The target was the copper-sensing transcriptional repressor CsoR.

Target sequence: MTEHEHLHAHDHPHGHTHTHQSHEAIIKRLKRADGHLRSIITMIEEGRECVDIAQQLHAVEKAVCQAKRTLIQDHIDHCLEDTVAALSNGDRSSLEEFKQITKYL

Starting binder, a nanobody numbered sequentially along its chain: EVQLVESGGGLVQPGGSLRLSCAASGRTISTYIMGWFRQAPGQEREFVALIYAFTDNADYSDSAKGRFTISRDNAKNTVYLQMNSLKPEDTGVYFCAADVDDSFEFAYWGQGTQVTVSS

Co-folded model of the target and the binder:
């Protein structure tokens, strides 16, 4: 007797290797932005000058924006690669996914 | 312009302690993110610790956490790295660095101080 229920662990999409490398860099940048943001909260609690707080906030904003751009660009690269392979078979799923993520640009 | 000069390196036995100093000139370092990095021969520079601008908040690499403490003395314009429970894998050249535009790409570096941990 063979049960298919023991074999339904294939819920992971293609592209794991490329995504894994990019995600490590994105996570590292976001962790540094998180630590920086916590320091800015300390600056506010200590009553530091508003111009200094704003400068530090600007730096965190840039760091988060860069992480977002890297994430989106990596996903676009995946979608383009998959679209080239899939269009010969009439599969448009990668194209639709590409259209969804670009709204965050 | 900021110039950074490290000192305090040396030879120490495993389990020992060292305190590194980074004297800055040209600009007041309290407004910069300051960091310590290290490099073993043939390897890339590795993040060790940083201290944020204006505060005493700090972040550490996994290997440094719990053993190393970064601090700043604004009156002396100096950043310190207290290294305790030293291990042979801590051996390397330690560099002080300043991130003047808050990009974490650290534009200014010292010349480094050698730390050697061996029995």
């Amino acid at each position: 007797m063979t049960e298919h229920e023991h074999l339904h662990a294939h819920d992971h999409p293609h592209g794991h290797t490329h995504t894994h490398q990019s995600h490590e860099a994105i996570i590292k940048r976001l962790k540094r932005a998180d630590g920086h943001l916590r320091s800015i909260i300390t600056m506010i609690e200590e009553g530091r000058e508003c111009v200094d707080i704003a400068q530090q906030l600007h730096a965190v904003e840039k760091a988060v924006c860069q992480a977002k751009r890297t994430l989106i660009q990596d996903h676009i690269d995946h979608c383009l690669e998959d679209t080239v392979a899939a269009l010969s078979n009439g599969d448009r799923s990668s194209l639709e996914e590409f259209k969804q993520i670009t709204k965050y640009l | 312009e900021v110039q950074l000069v490290e000192s305090g390196g040396g030879l120490v036995q495993p389990g020992g302690s060292l305190r590194l100093s980074c004297a800055a000139s040209g600009r007041t370092i309290s407004t910069y993110i300051m960091g310590w990095f290290r490099q073993a021969p043939g390897q890339e520079r590795e993040f060790v610790a940083l201290i944020y601008a204006f505060t005493d908040n700090a972040d550490y690499s996994d290997s440094a956490k719990g053993r190393f403490t970064i601090s700043r003395d604004n009156a002396k314009n100096t950043v310190y790295l207290q290294m305790n429970s030293l291990k042979p894998e801590d051996t390397g050249v330690y560099f002080c660095a300043a991130d003047v535009d808050d990009s974490f790409e650290f534009a200014y570096w010292g010349q480094g101080t050698q730390v050697t941990v061996s029995s």

Nothing was measured in a lab: every structure and every outcome below was predicted by computation.

Trial 1 made T55->V + D101->T in the starting design, and predicted affinity was higher. In CDR2, T55 had hydrogen-bonded to target S39 and rested against T42 and M43. Valine, similar in shape but nonpolar, gave up the bond and lay against all three. In CDR3, D101 had only grazed target K62, and threonine found no lasting partner. A greasier surface beside the methionine may have helped, though neither edit was tested alone. This variant became the reference.

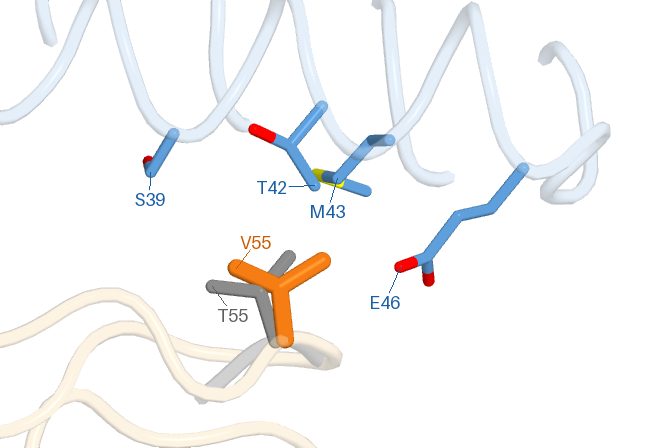
T55->V beside target S39, T42, M43 and E46, with the old side chain gray, the new one orange and target residues blue. Each close-up shows one of several predicted models, with close polar atoms joined by dashes; some don't hold up in repeat predictions, and the text doesn't count them.

In trial 2, F54->D + N57->S was predicted to destabilize the complex severely. Binder F54 had covered target M43, D52 and Q56, while binder N57 had hydrogen-bonded to target T42. The variant could not be placed reliably. Putting a carboxylate near the target's own D52 was a plausible cause, but the shorter serine might also have fallen short of T42.

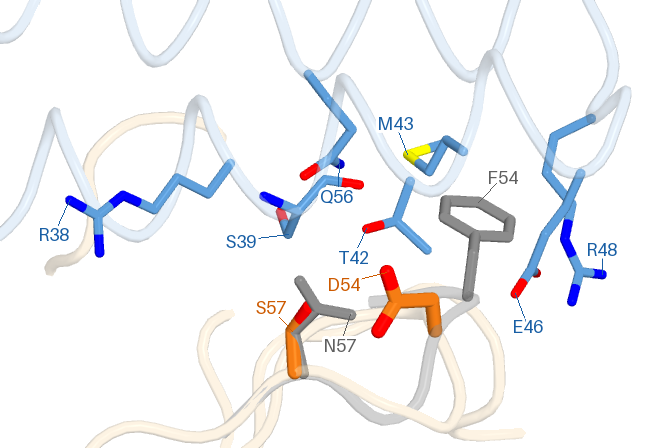
F54->D + N57->S laid onto the earlier pose, near target S39, T42, M43, R48 and Q56.

Trial 3, V100->Q + F104->D, was predicted to boost binding greatly. In the reference, F104 of CDR3 lay against target A63 and V100 had no consistent contact. The binder now shifted, and D104 formed salt bridges with target R29 and R32, while Q100 gained a backbone hydrogen bond with target Q56. Binder T101 reached target A59, and binder S103 met target R32. Pairing an acid with the arginines probably mattered, although the gain belonged to the two edits together. Both were carried into the new reference.

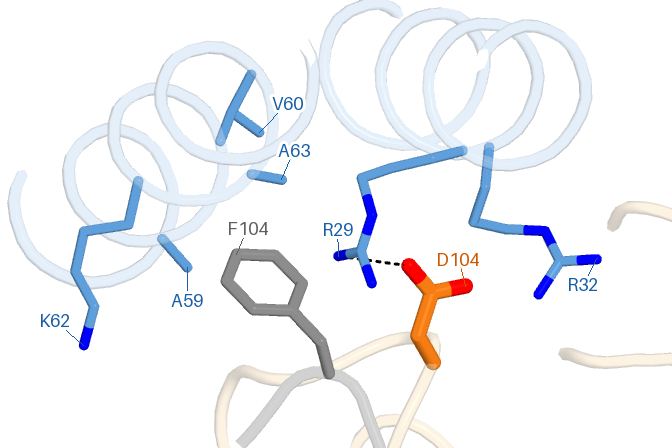
F104->D with target R29, R32, A59, K62 and A63.

Y52->N, in trial 4, had a strongly negative predicted effect. The CDR2 tyrosine had lain along target G35, H36 and S39 and hydrogen-bonded to the backbone of R32 and H36. With asparagine, no dependable binding arrangement emerged. Glycine leaves an open patch on a helix that a flat ring can cover, and a short amide probably could neither fill it nor reach the same backbone atoms.

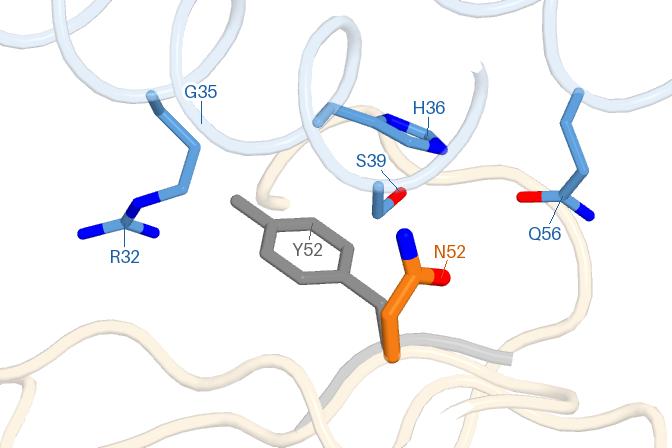
Y52->N laid onto the earlier pose, with target R32, G35, H36, S39 and Q56.

The variant in trial 5, V55->N + N57->H, was predicted to bind worse. Binder N55 added hydrogen bonds to target S39 but lost the valine's contact with M43. Binder H57 kept the bond to target T42 and extended to R38. Extra hydrogen bonds therefore brought no net gain, perhaps because polar groups must shed water to form them, and because nonpolar cover on M43 was lost.

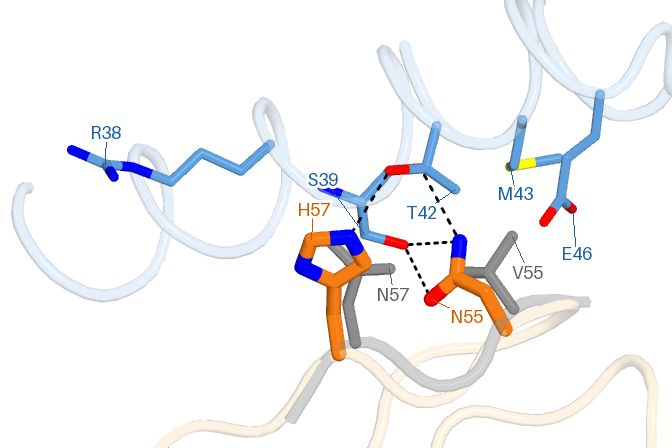
V55->N + N57->H with target R38, S39, T42, M43 and E46.

Trial 6 made F54->W, and predicted affinity was much lower. Tryptophan kept the phenylalanine's contacts with target M43 and D52 and its backbone hydrogen bond to R48, and also touched Q56. Elsewhere, binder D59 gained a salt bridge with target R38, but binder F47 and L50 left target R32, and binder Q100 lost its bond to target Q56. The larger ring may have fitted only by nudging the rest of the binder out of place.

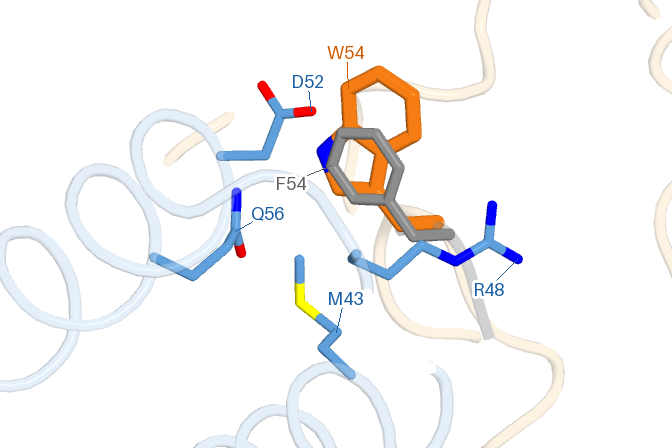
F54->W with target M43, R48, D52 and Q56.

A53->P + T101->S, the edits of trial 7, were predicted to diminish binding. Binder A53 had only brushed target M43 and Q56, and proline settled against Q56. Serine, lacking threonine's methyl group, kept target A59 but lost Q55. The binder moved, gaining contacts that included a salt bridge from its D99 to target R32, while its Y52 and Q100 lost hydrogen bonds to target H36 and Q56, respectively. Either a stiffer CDR2 or the smaller CDR3 side chain could have been responsible.

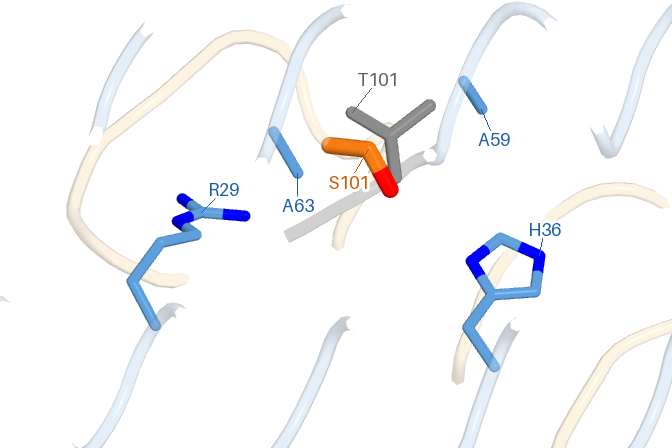
T101->S with the old binder laid onto the new pose, near target R29, H36, A59 and A63.

In trial 8, I33->F was predicted to destabilize the complex greatly. This CDR1 isoleucine had made only glancing contact with target H36 and Q56, yet the variant had no trustworthy placement. There may have been too little room for a ring, either against the target or among the binder's own loops.

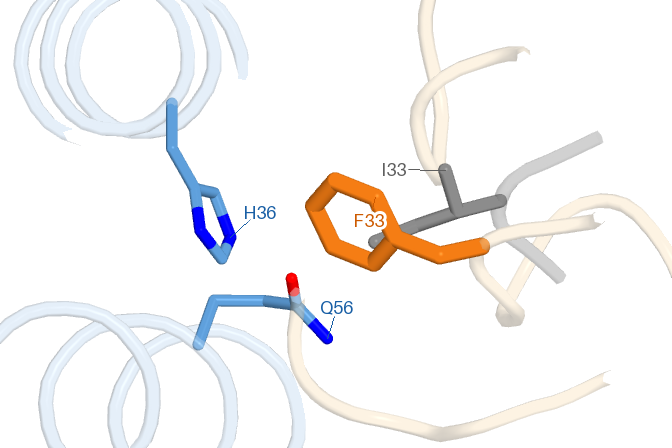
I33->F with target H36 and Q56.

Trial 9 combined I33->N + F54->Y, and the predicted effect was sharply negative. The binding arrangement became uncertain, leaving no new contacts to interpret. Tyrosine added a hydroxyl to a ring that had rested against target M43 and D52, and asparagine put an amide in place of a hydrocarbon near target H36. Either polar group might have been poorly accommodated.

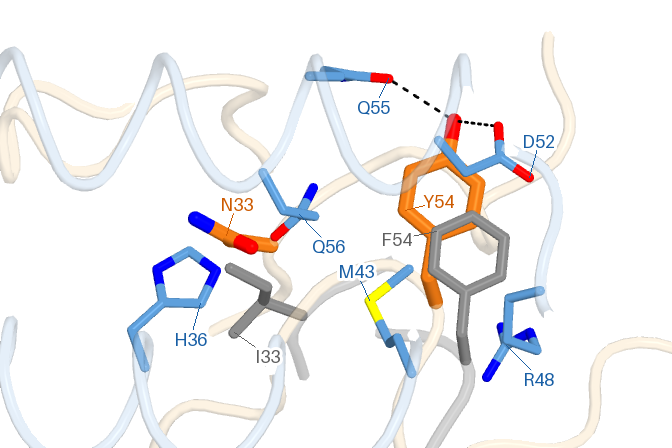
I33->N + F54->Y with target H36, M43, R48, D52, Q55 and Q56.

With F54->M + D59->E in trial 10, predicted affinity was far lower. Again no reliable complex was modelled. Methionine stayed hydrophobic but lacked the flat, rigid face that binder F54 had offered target M43. Glutamate lengthened a CDR2 acid that had only skimmed target R32 and G35. Loss of the ring was a reasonable suspect, but it was not isolated.

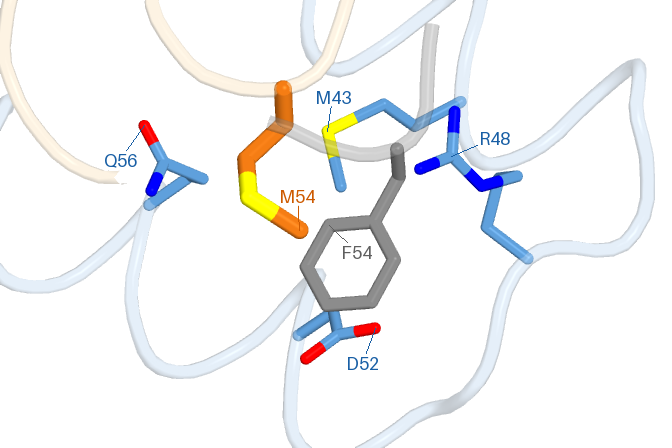
F54->M with target M43, R48, D52 and Q56.

Trial 11, Y52->W + D59->A, gave a design predicted to bind much worse. Tryptophan still covered target G35, H36 and S39 and touched R32, but made none of tyrosine's hydrogen bonds to the helix backbone. The new alanine had no stable contact. Binder D102 engaged target R32 and H36, while binder F47, Q100 and T101 lost contacts. The result suggested that an aromatic ring without tyrosine's hydroxyl was not enough, though removing the acid near target R32 could also have contributed.

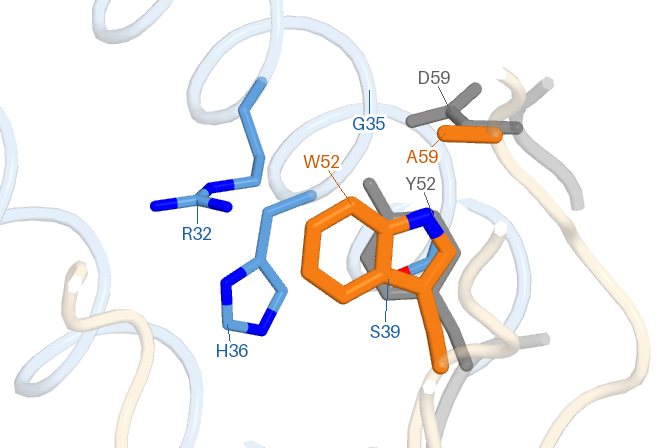
Y52->W + D59->A with target R32, G35, H36 and S39.

Y52->K + T101->N, in trial 12, was predicted to diminish binding drastically. The variant's position on the target was left unresolved. Lysine replaced the ring over target G35 with a flexible, positive chain near target R32 and R38, where repulsion was plausible. Asparagine also removed the threonine that had touched target Q55 and A59, so the cause remained uncertain.

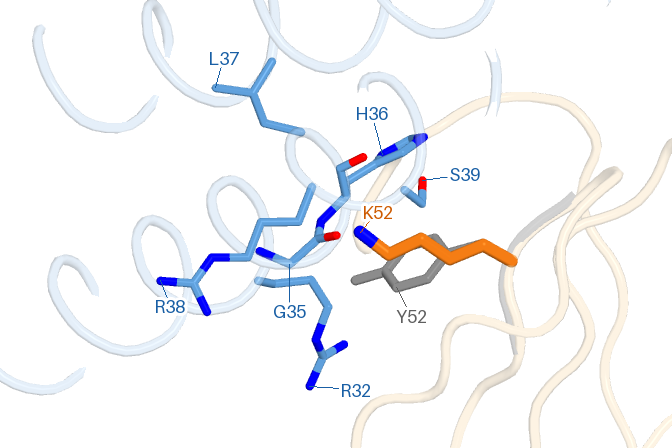
Y52->K laid onto the earlier pose, with target R32, G35, H36, R38 and S39.

Trial 13 made I33->T, and predicted affinity was essentially unchanged, so the reference stayed. The smaller, similarly branched threonine lost isoleucine's faint contact with target H36 and Q56. Binder D104 reached target A63, while binder F47, Q100 and T101 lost the same contacts as in trial 11. Those losses evidently did not decide an outcome by themselves.

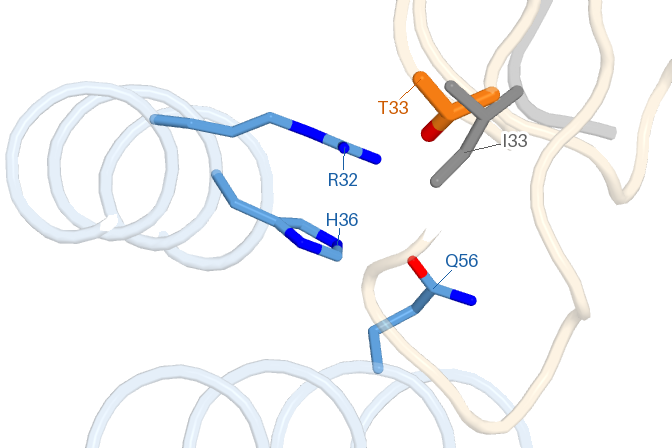
I33->T with target R32, H36 and Q56.

In trial 14, S103->P was predicted to stabilize the complex. Proline preserved the serine's backbone hydrogen bond and contact with target R32, and its ring also met H36. Target R32 changed salt-bridge partners, from binder D104 to binder D59. Proline may have helped by adding nonpolar surface and holding CDR3 in a suitable shape. This variant became the reference.

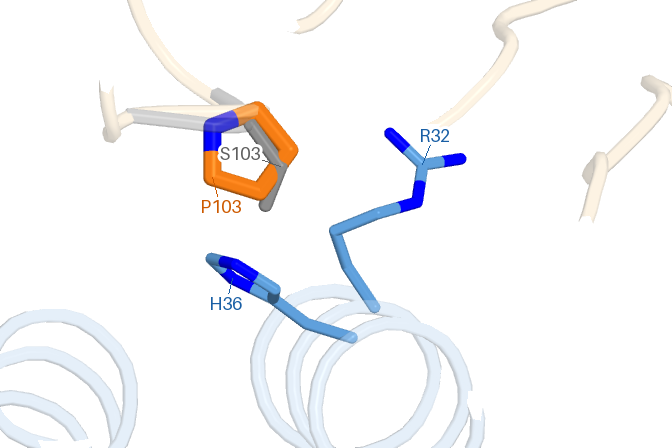
S103->P with target R32 and H36.

Trial 15 made Y52->V + V55->W, and the predicted effect was heavily negative. No convincing arrangement was found. Valine could supply neither the tyrosine's broad face nor its hydroxyl for the helix around target H36. Tryptophan, meanwhile, may have crowded target S39, T42 and M43, where a compact side chain had sat.

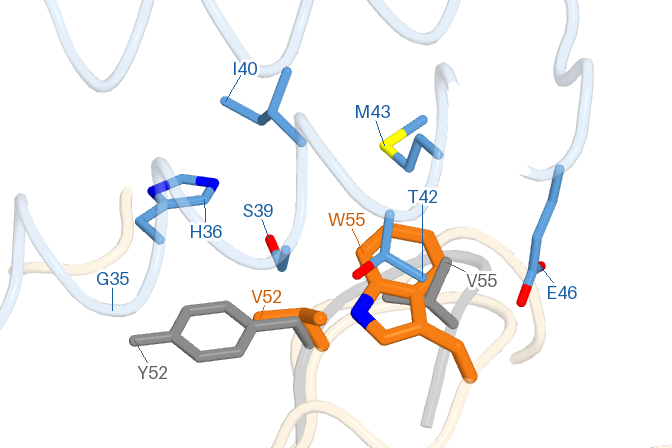
Y52->V + V55->W laid onto the earlier pose, with target G35, H36, S39, T42 and M43.

Q100->E + T101->D, in trial 16, left predicted binding about the same. Binder E100 kept the backbone hydrogen bond with target Q56, as expected of a bond that does not rely on the side chain. Binder D101 stayed against target Q55 and A59 and added a hydrogen bond to Q55, while binder F54 lost touch with target Q56. The acids were tolerated but not kept.

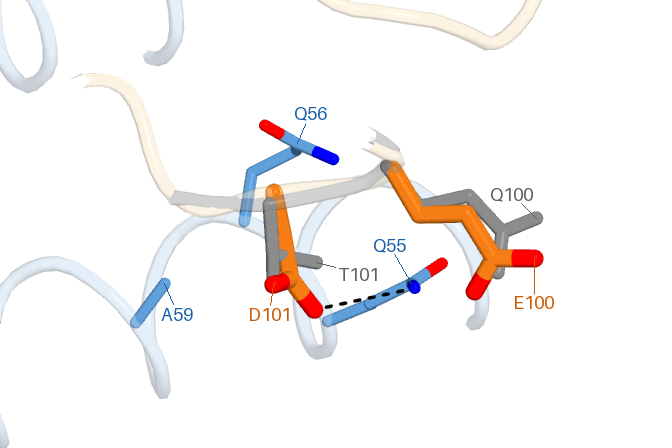
Q100->E + T101->D with target Q55, Q56 and A59.

The best design came from trial 14. It carried T55->V + V100->Q + D101->T + S103->P + F104->D, had a confidently modelled interface and was predicted to bind far better than the start.

Final sequence: EVQLVESGGGLVQPGGSLRLSCAASGRTISTYIMGWFRQAPGQEREFVALIYAFVDNADYSDSAKGRFTISRDNAKNTVYLQMNSLKPEDTGVYFCAADQTDPDEFAYWGQGTQVTVSS

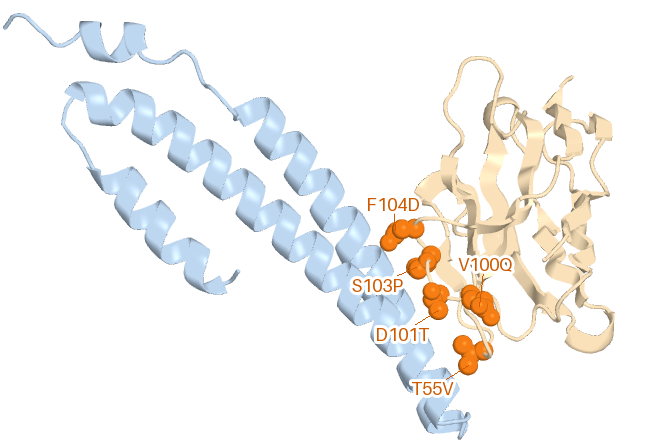
The final complex, with the target pale blue, the binder pale orange and the side chains that differ from the start as orange spheres.

The predictions favored a binder anchored by aromatic residues in CDR2. Tyrosine at binder position 52 covered target G35, H36 and S39 and bonded to the helix backbone, while phenylalanine at 54 covered target M43, D52 and Q56. Every variant that replaced either was predicted to bind far worse, although only Y52->N and F54->W were tested alone. Beside them, the favored design had a compact, nonpolar valine at 55 and an asparagine at 57 bonded to target T42.

Around the target's arginines, the predictions favored acids, with binder D104 facing R29 and binder D59 facing R32, along with a proline at binder 103 against target R32 and H36. Binder positions 100 and 101 accepted either glutamine and threonine or a pair of acids, and position 33 accepted isoleucine or threonine. The changes to avoid were a bulky ring at binder 33, a larger ring at 54, loss of the tyrosine at 52 and, less certainly, trading nonpolar contact with target M43 for extra hydrogen bonds.